Client: The target is a DUF4352 domain-containing protein from Eubacteriales.

Target sequence: MLEKVGFELGEKKYVCISVRSTNGKPFDVTSAKYVLRNGEQEENLGTCEIMQKSDTETLLSALIQPMIKGGSYTLEFTYEIPPEILKHEVRIYVS

Starting nanobody, numbered sequentially along the chain: QVQLVESGGGLVQAGGSLRLSCAASGNIYAIFSGGWYRQTPGSQRELVATINMFTRGGAGNTNYVDSVKGRFTISGDNAKNTVYLQMSSLKPEDTAVYYCNLGAFFAGTLGSDDYWGQGTQVTVSS

Computed backbone of the complex, before any changes:
């Protein structure tokens, strides 16, 4: 299921994803970054804020301000839990 | 519905202390920022203190207006969805209505929003 977040044009706010351990073992996200795209065009990118909620759950957050009303926005997270490099995508709607 | 409840205000003599609490209820998943503001009649609302609650941006990310540095301490507890303002060495000029502001994520959504409390009166008598 594709996740969606709504923005009003000009809003600047955080979008987060939750990374959870499926086997109950603690983990550490050592880096996380994001790319905001409208179609194939990269509009904004940066380093995520990281909030460890528990030993087995970490939030990754991107501060974005989509500048084009409507559109085919996607927000891609890339994060590392060594040796793995993992990705997750969120759809963004701008009204 | 998310509601913020400020508490801990009241009347105190100069030199005294108060601890304000701002607790969020409802569908809050996590608080990533908090702030305290104050306002006197006829003035604009003034920033007093802010805190960034992201763990990697953590302990160095508080900010205070100069007039309260060394006397006020902002802190947060994400397990309780609460932000605090410890006020010490209170002065009559600290008298104001204090408002909290929280930046948070909703349970079941990925987007953030910010929320304001209704205010709590702090009165410092000489």
């Amino acid at each position: 299921m594709l996740e969606k977040v709504g923005f009003e044009l000009g809003e600047k706010k955080y979008v987060c994803i939750s990374v959870r351990s499926t086997n109950g073992k603690p983990f550490d996200v050592t880096s996380a970054k994001y790319v905001l795209r409208n179609g194939e065009q990269e509009e904004n990118l940066g380093t995520c804020e990281i909030m460890q909620k528990s030993d087995t759950e970490t939030l990754l957050s991107a501060l974005i301000q989509p500048m084009i009303k409507g559109g085919s926005y996607t927000l891609e997270f890339t994060y590392e839990i060594p040796p793995e490099i993992l990705k997750h995508e969120v759809r963004i709607y701008v009204s | 519905q998310v509601q913020l409840v400020e508490s801990g205000g009241g009347l105190v003599q100069a030199g005294g202390s108060l601890r304000l609490s701002c607790a969020a209820s409802g569908n809050i998943y996590a608080i990533f920022s908090g702030g305290w503001y104050r306002q006197t009649p006829g003035s604009q609302r003034e920033l007093v203190a802010t805190i960034n609650m992201f763990t990697r941006g953590g302990a160095g990310n508080t900010n205070y207006v100069d007039s309260v540095k060394g006397r006020f301490t902002i802190s947060g507890d994400n397990a309780k969805n609460t932000v605090y303002l410890q006020m010490s060495s209170l002065k009559p000029e600290d008298t104001a209505v204090y408002y909290c502001n929280l930046g948070a994520f909703f349970a079941g959504t990925l987007g953030s929003d910010d929320y304001w409390g209704q205010g709590t009166q702090v009165t410092v008598s000489s």

Consultant: All structures and binding effects here are computed estimates that still need testing by experiment.

Client: After Ile31Tyr in CDR1 and Arg56Tyr in CDR2, how well does this binder bind?

Consultant: Probably less well than before. The mutant puts aromatic rings in place of a branched aliphatic side chain and a positive charge. Neither it nor the starting design has a reliable pose, so I can't trace the loss to a contact or to either mutation.

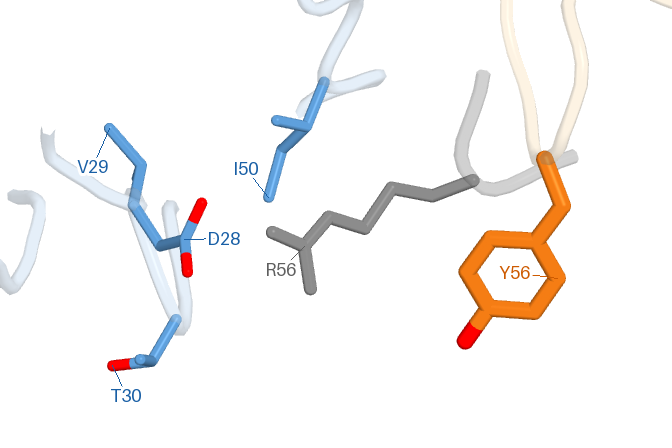
Arg56Tyr, with the old side chain in gray, the new one in orange, and target residues Asp28, Val29, Thr30 and Ile50 in blue. Here and below, any dashes link polar atoms that lie close in one sampled model; the discussion ignores those that don't recur across predictions.

Client: What is your best estimate for Ser33Met in CDR1: does it strengthen, weaken or preserve binding?

Consultant: Preserves it, by this estimate. A small hydroxyl gives way to a longer, greasier side chain, but the pose stays uncertain. The starting design remains the incumbent.

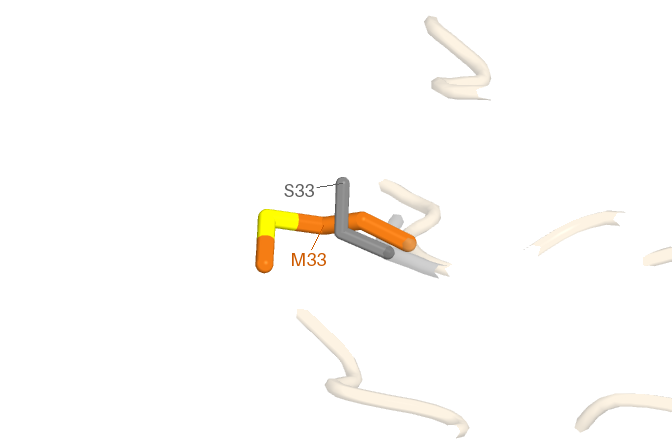
Ser33Met, with no target residue close enough to be drawn.

Client: How would Phe54Leu in CDR2 change engagement with the target?

Consultant: It is predicted to weaken engagement. Leucine keeps the hydrophobic character and gives up the flat ring. The ring may matter, although there is no dependable pose to show why.

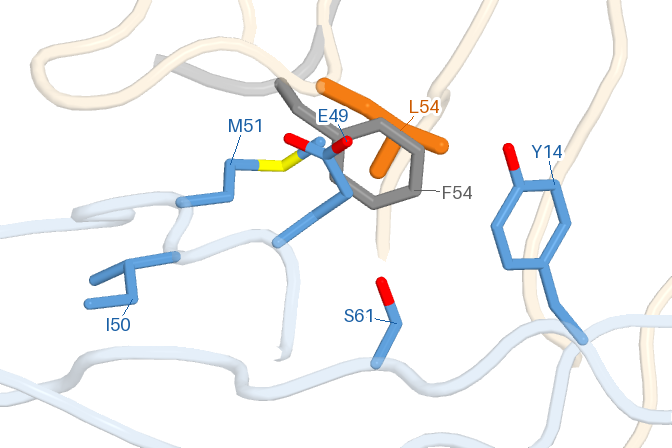
Phe54Leu, with target residues Tyr14, Glu49, Ile50, Met51 and Ser61.

Client: Summarise the binding consequence of Phe54Val together with Ser112Asp in CDR3.

Consultant: Reduced binding, as modelled. Valine shrinks position 54 further, while aspartate adds a negative charge to CDR3. The placement is still unresolved, and either mutation could be responsible.

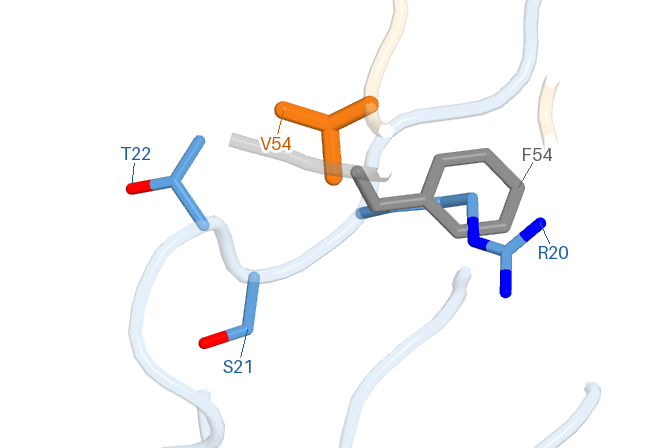
Phe54Val, with the old binder laid onto the new pose, and target residues Arg20, Ser21 and Thr22.

Client: Say whether Ala30Gly in CDR1 raises binding.

Consultant: It doesn't; it lowers predicted binding. Glycine removes a methyl group and loosens the backbone. Either could hurt, but neither version docks convincingly enough to tell.

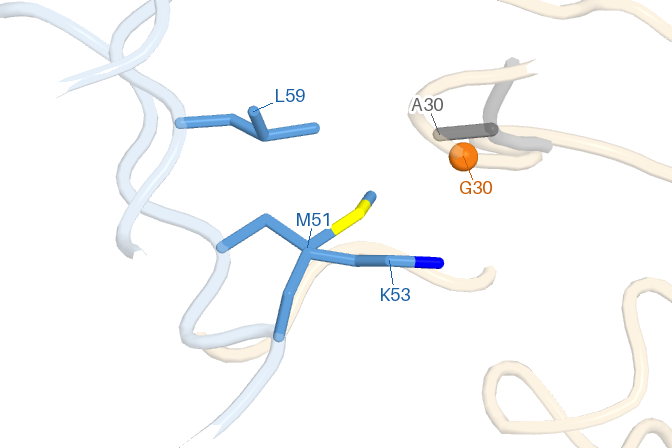
Ala30Gly, with target residues Met51, Lys53 and Leu59.

Client: After Phe106Leu in CDR3, how well does the nanobody bind?

Consultant: Probably better than before, and this mutant becomes the incumbent. It now has a credible pose, yet Leu106 makes no consistent contact with the target, so contacts don't explain the gain. Perhaps the smaller side chain lets CDR3 settle into a more suitable shape.

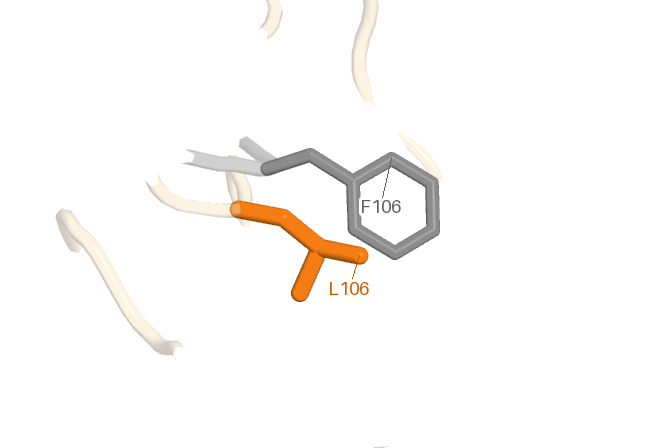
Phe106Leu, with no target residue near enough to be shown.

Client: Would you estimate that Phe32Val in CDR1 strengthens, weakens or preserves binding?

Consultant: Weakens it greatly, by this estimate. In the incumbent, Phe32 rests against Tyr14 on one of the target's strands. With valine, the pose is no longer reliable. I infer that this short, branched side chain can't replace the reach and broad face of a ring against the tyrosine.

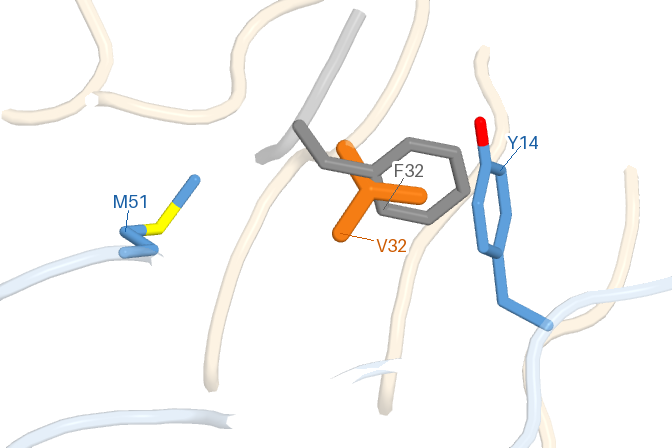
Phe32Val, with target residues Tyr14 and Met51.

Client: How would Phe54His, paired with Gly108Val in CDR3, change engagement?

Consultant: It weakens predicted engagement sharply. The binder's Phe54 lies against the target's Tyr14, Glu49, Met51 and Ser61, whereas Gly108 has no lasting contact. The mutant has no clear pose. A smaller, more polar ring may fit that patch poorly, but valine could also restrict a bend that glycine allows, and I can't separate the two.

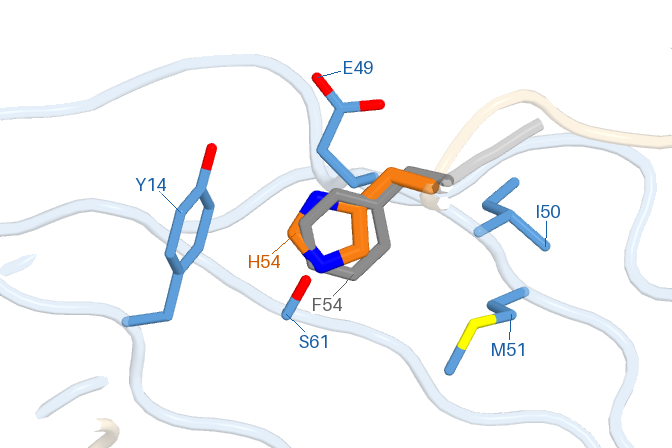
Phe54His, with target residues Tyr14, Glu49, Ile50, Met51 and Ser61.

Client: Sum up what Ala30Val means for binding.

Consultant: Enhanced binding is predicted, so Val30 joins Leu106 in the incumbent. Alanine only grazes the target's Met51, Lys53 and Leu59. Valine packs properly against Met51, and the binder's Phe105 gains contact with Leu59. With glycine worse and valine better, position 30 seems to benefit from some nonpolar bulk beside the methionine.

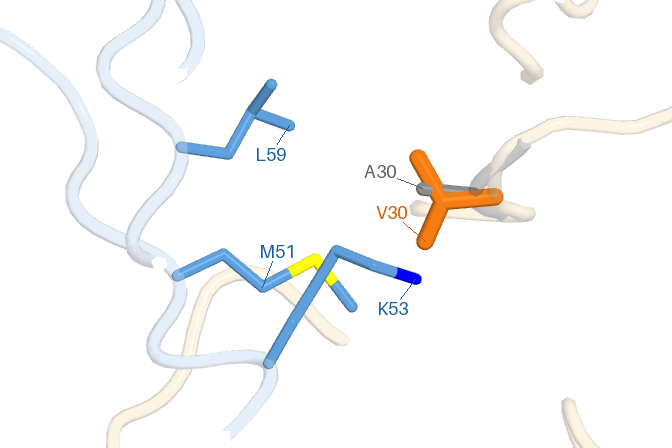
Ala30Val, with target residues Met51, Lys53 and Leu59.

Client: Do Asp113Tyr and Asp114Glu, together in CDR3, raise binding?

Consultant: They do, in the prediction, and both are carried forward. One negative charge is removed and the other moves onto a longer side chain. Neither position holds a contact with the target before or after, so the effect may be indirect, and neither mutation can be credited alone.

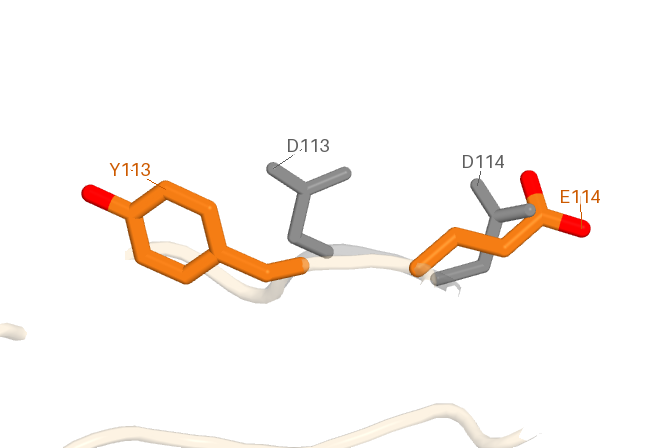
Asp113Tyr and Asp114Glu, with no target residue close enough to be drawn.

Client: After Met53Glu and Phe54Ile in CDR2, how well does it bind?

Consultant: Probably far less well than before. In the incumbent, Met53 just brushes the target's Met51, and Phe54 sits against Tyr14, Glu49 and Ser61. The mutant can't be placed with confidence. Losing the ring fits the earlier results at 54, though a new charge beside a nonpolar methionine could also contribute.

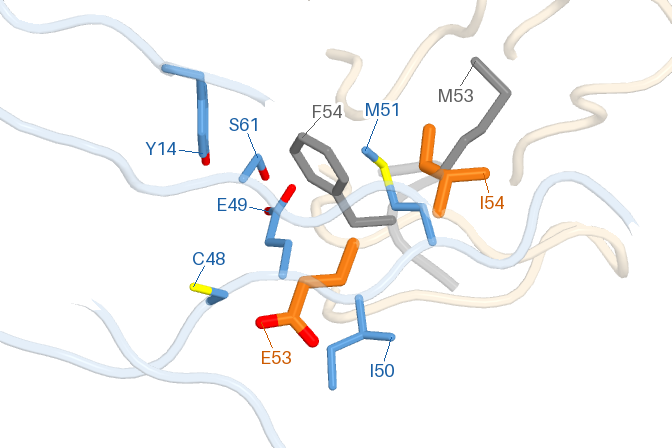
Phe54Ile and Met53Glu, with target residues including Tyr14, Glu49, Met51 and Ser61.

Client: What is your estimate for Ala104Val with Thr109Asn in CDR3: is binding strengthened, weakened or preserved?

Consultant: Strengthened, by this estimate, and both enter the incumbent. Position 104 gains nonpolar bulk, and 109 trades a branched hydroxyl side chain for an amide. Neither touches the target consistently in either design. A change in loop shape is plausible, but the contacts offer no explanation and don't single out either mutation.

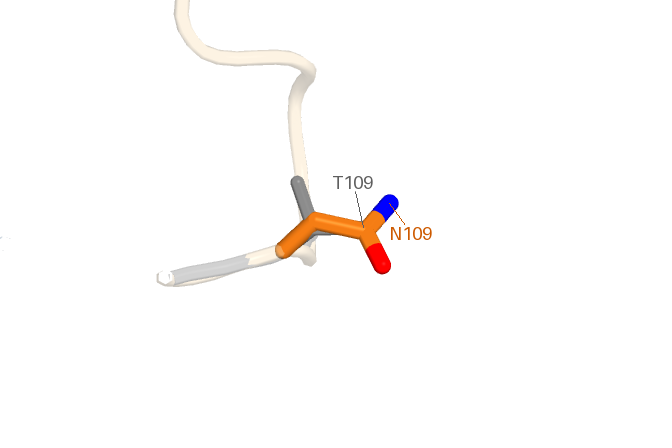
Thr109Asn, with no target residue near enough to be shown.

Client: How would Met53Arg, together with Phe105Gln in CDR3, change engagement?

Consultant: The modelled engagement is much weaker. The binder's Met53 has only a glancing contact with Met51, but its Phe105 covers the target's Tyr14, Cys16 and Leu59, a largely nonpolar patch on the strands. The mutant loses its defined pose. Both replacements are more polar, and this pair alone can't show which does the damage.

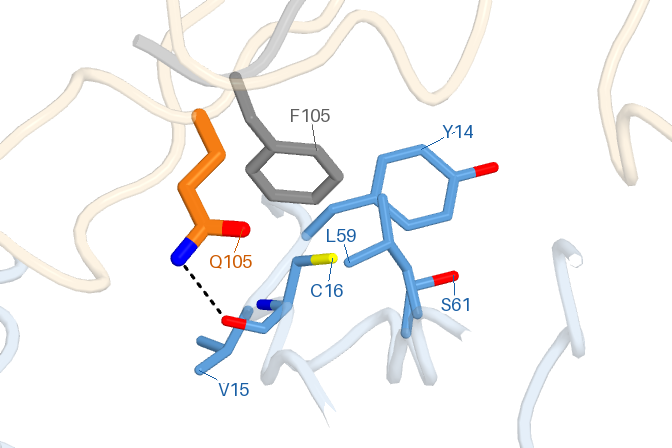
Phe105Gln, with target residues Tyr14, Val15, Cys16, Leu59 and Ser61.

Client: Summarise the binding consequence of Tyr29Trp in CDR1.

Consultant: Essentially unaltered binding, as computed, so the incumbent keeps its tyrosine. Tyr29 hydrogen-bonds to the target's Ser18 and Glu57 and lies against Lys53, Glu57 and Leu59. Tryptophan loses those hydrogen bonds and packs against Ser18, Lys53 and Leu59. Meanwhile, the binder's Val30 picks up a contact with Leu59, and Phe105 loses its own. The new packing may roughly offset what is lost.

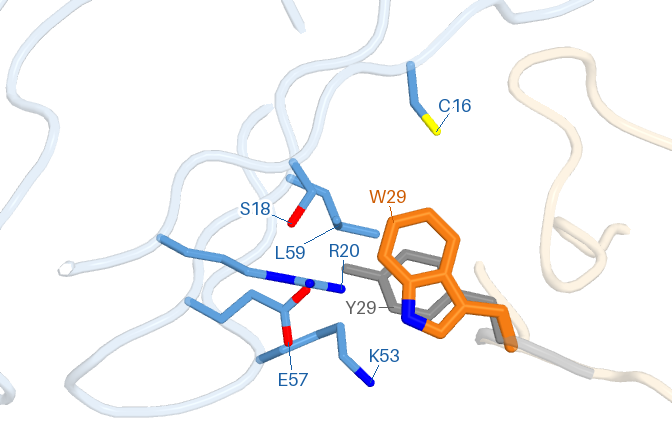
Tyr29Trp, with target residues including Ser18, Lys53, Glu57 and Leu59.

Client: Say whether Phe54Trp raises binding.

Consultant: It doesn't; predicted binding falls. Tryptophan keeps phenylalanine's contacts with the target's Tyr14, Glu49 and Ser61 and adds Ile50 and Met51, so touching more residues doesn't guarantee a gain. The contacts don't explain the drop. Since leucine also does worse, I infer that the site suits the particular size and shape of a phenyl ring.

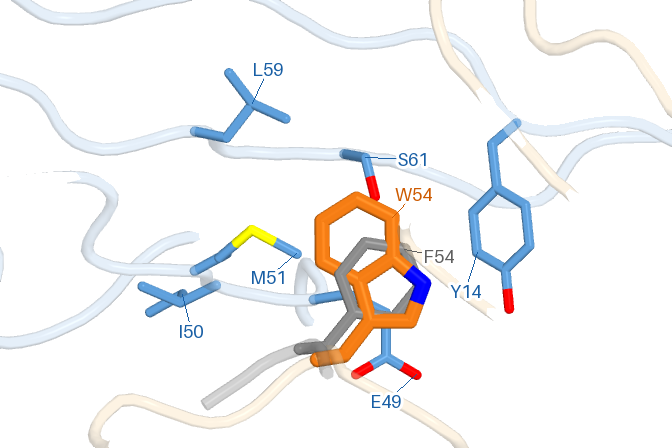
Phe54Trp, with target residues including Tyr14, Glu49, Ile50, Met51 and Ser61.

Client: After Phe105Gln on its own, how well does the binder bind?

Consultant: Probably far less well than before. The ring that covers the target's Tyr14, Cys16 and Leu59 is gone, and no trustworthy pose remains. A polar amide is presumably a poor partner for that patch. This mutation is enough to cause a large loss by itself, which leaves the effect of Met53Arg unknown.

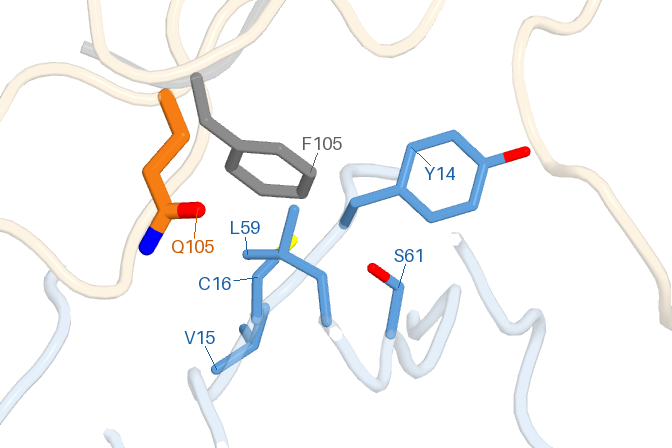
Phe105Gln, with target residues Tyr14, Val15, Cys16, Leu59 and Ser61.

Client: Which design comes out best overall?

Consultant: The incumbent carrying Ala30Val, Ala104Val, Phe106Leu, Thr109Asn, Asp113Tyr and Asp114Glu. It is predicted to bind far better than the starting design, and its modelled interface is confident.

Final sequence: QVQLVESGGGLVQAGGSLRLSCAASGNIYVIFSGGWYRQTPGSQRELVATINMFTRGGAGNTNYVDSVKGRFTISGDNAKNTVYLQMSSLKPEDTAVYYCNLGVFLAGNLGSYEYWGQGTQVTVSS

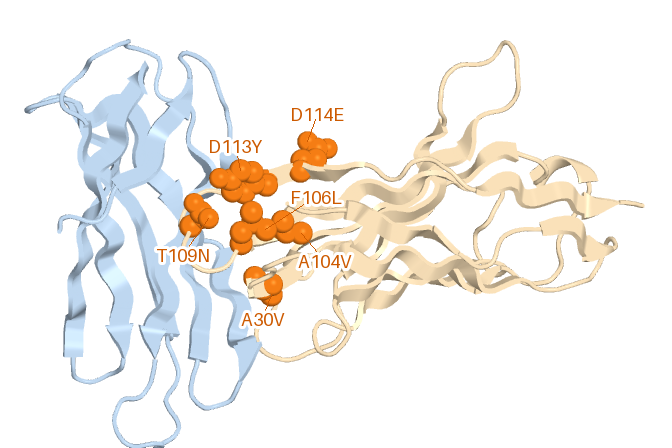
The whole final complex, with the target in pale blue, the binder in pale orange, and side chains that differ from the start as orange spheres.

Client: What does this target want from a binder?

Consultant: The predictions favor nonpolar and aromatic cover for its strands. The binder's Phe32, Phe54 and Phe105 all meet the target's Tyr14, with Phe54 extending to Glu49 and Ser61, and Phe105 to Cys16 and Leu59. They also favor valine at binder position 30 against the target's Met51, while either tyrosine or tryptophan serves at 29, by Lys53 and Leu59.

Backbone hydrogen bonds support that packing: the binder's Thr55 bonds with Ile50 and Gln52, its Leu110 with Cys16, and its Ser112 with Tyr14. Leu110 also nestles against the target's Glu3, Val5 and Val90. The binder's Arg56 forms a salt bridge with Asp28 in a target loop, hydrogen-bonds to the backbone of Val29 and lies against Ile50. That suggests keeping a long, positive side chain there, though no single mutation tests these contacts.

The predictions disfavor glycine at binder position 30, valine at 32, glutamine at 105, and either leucine or tryptophan in place of Phe54. They also favor attention to CDR3 residues without steady target contacts, where most of the retained mutations lie.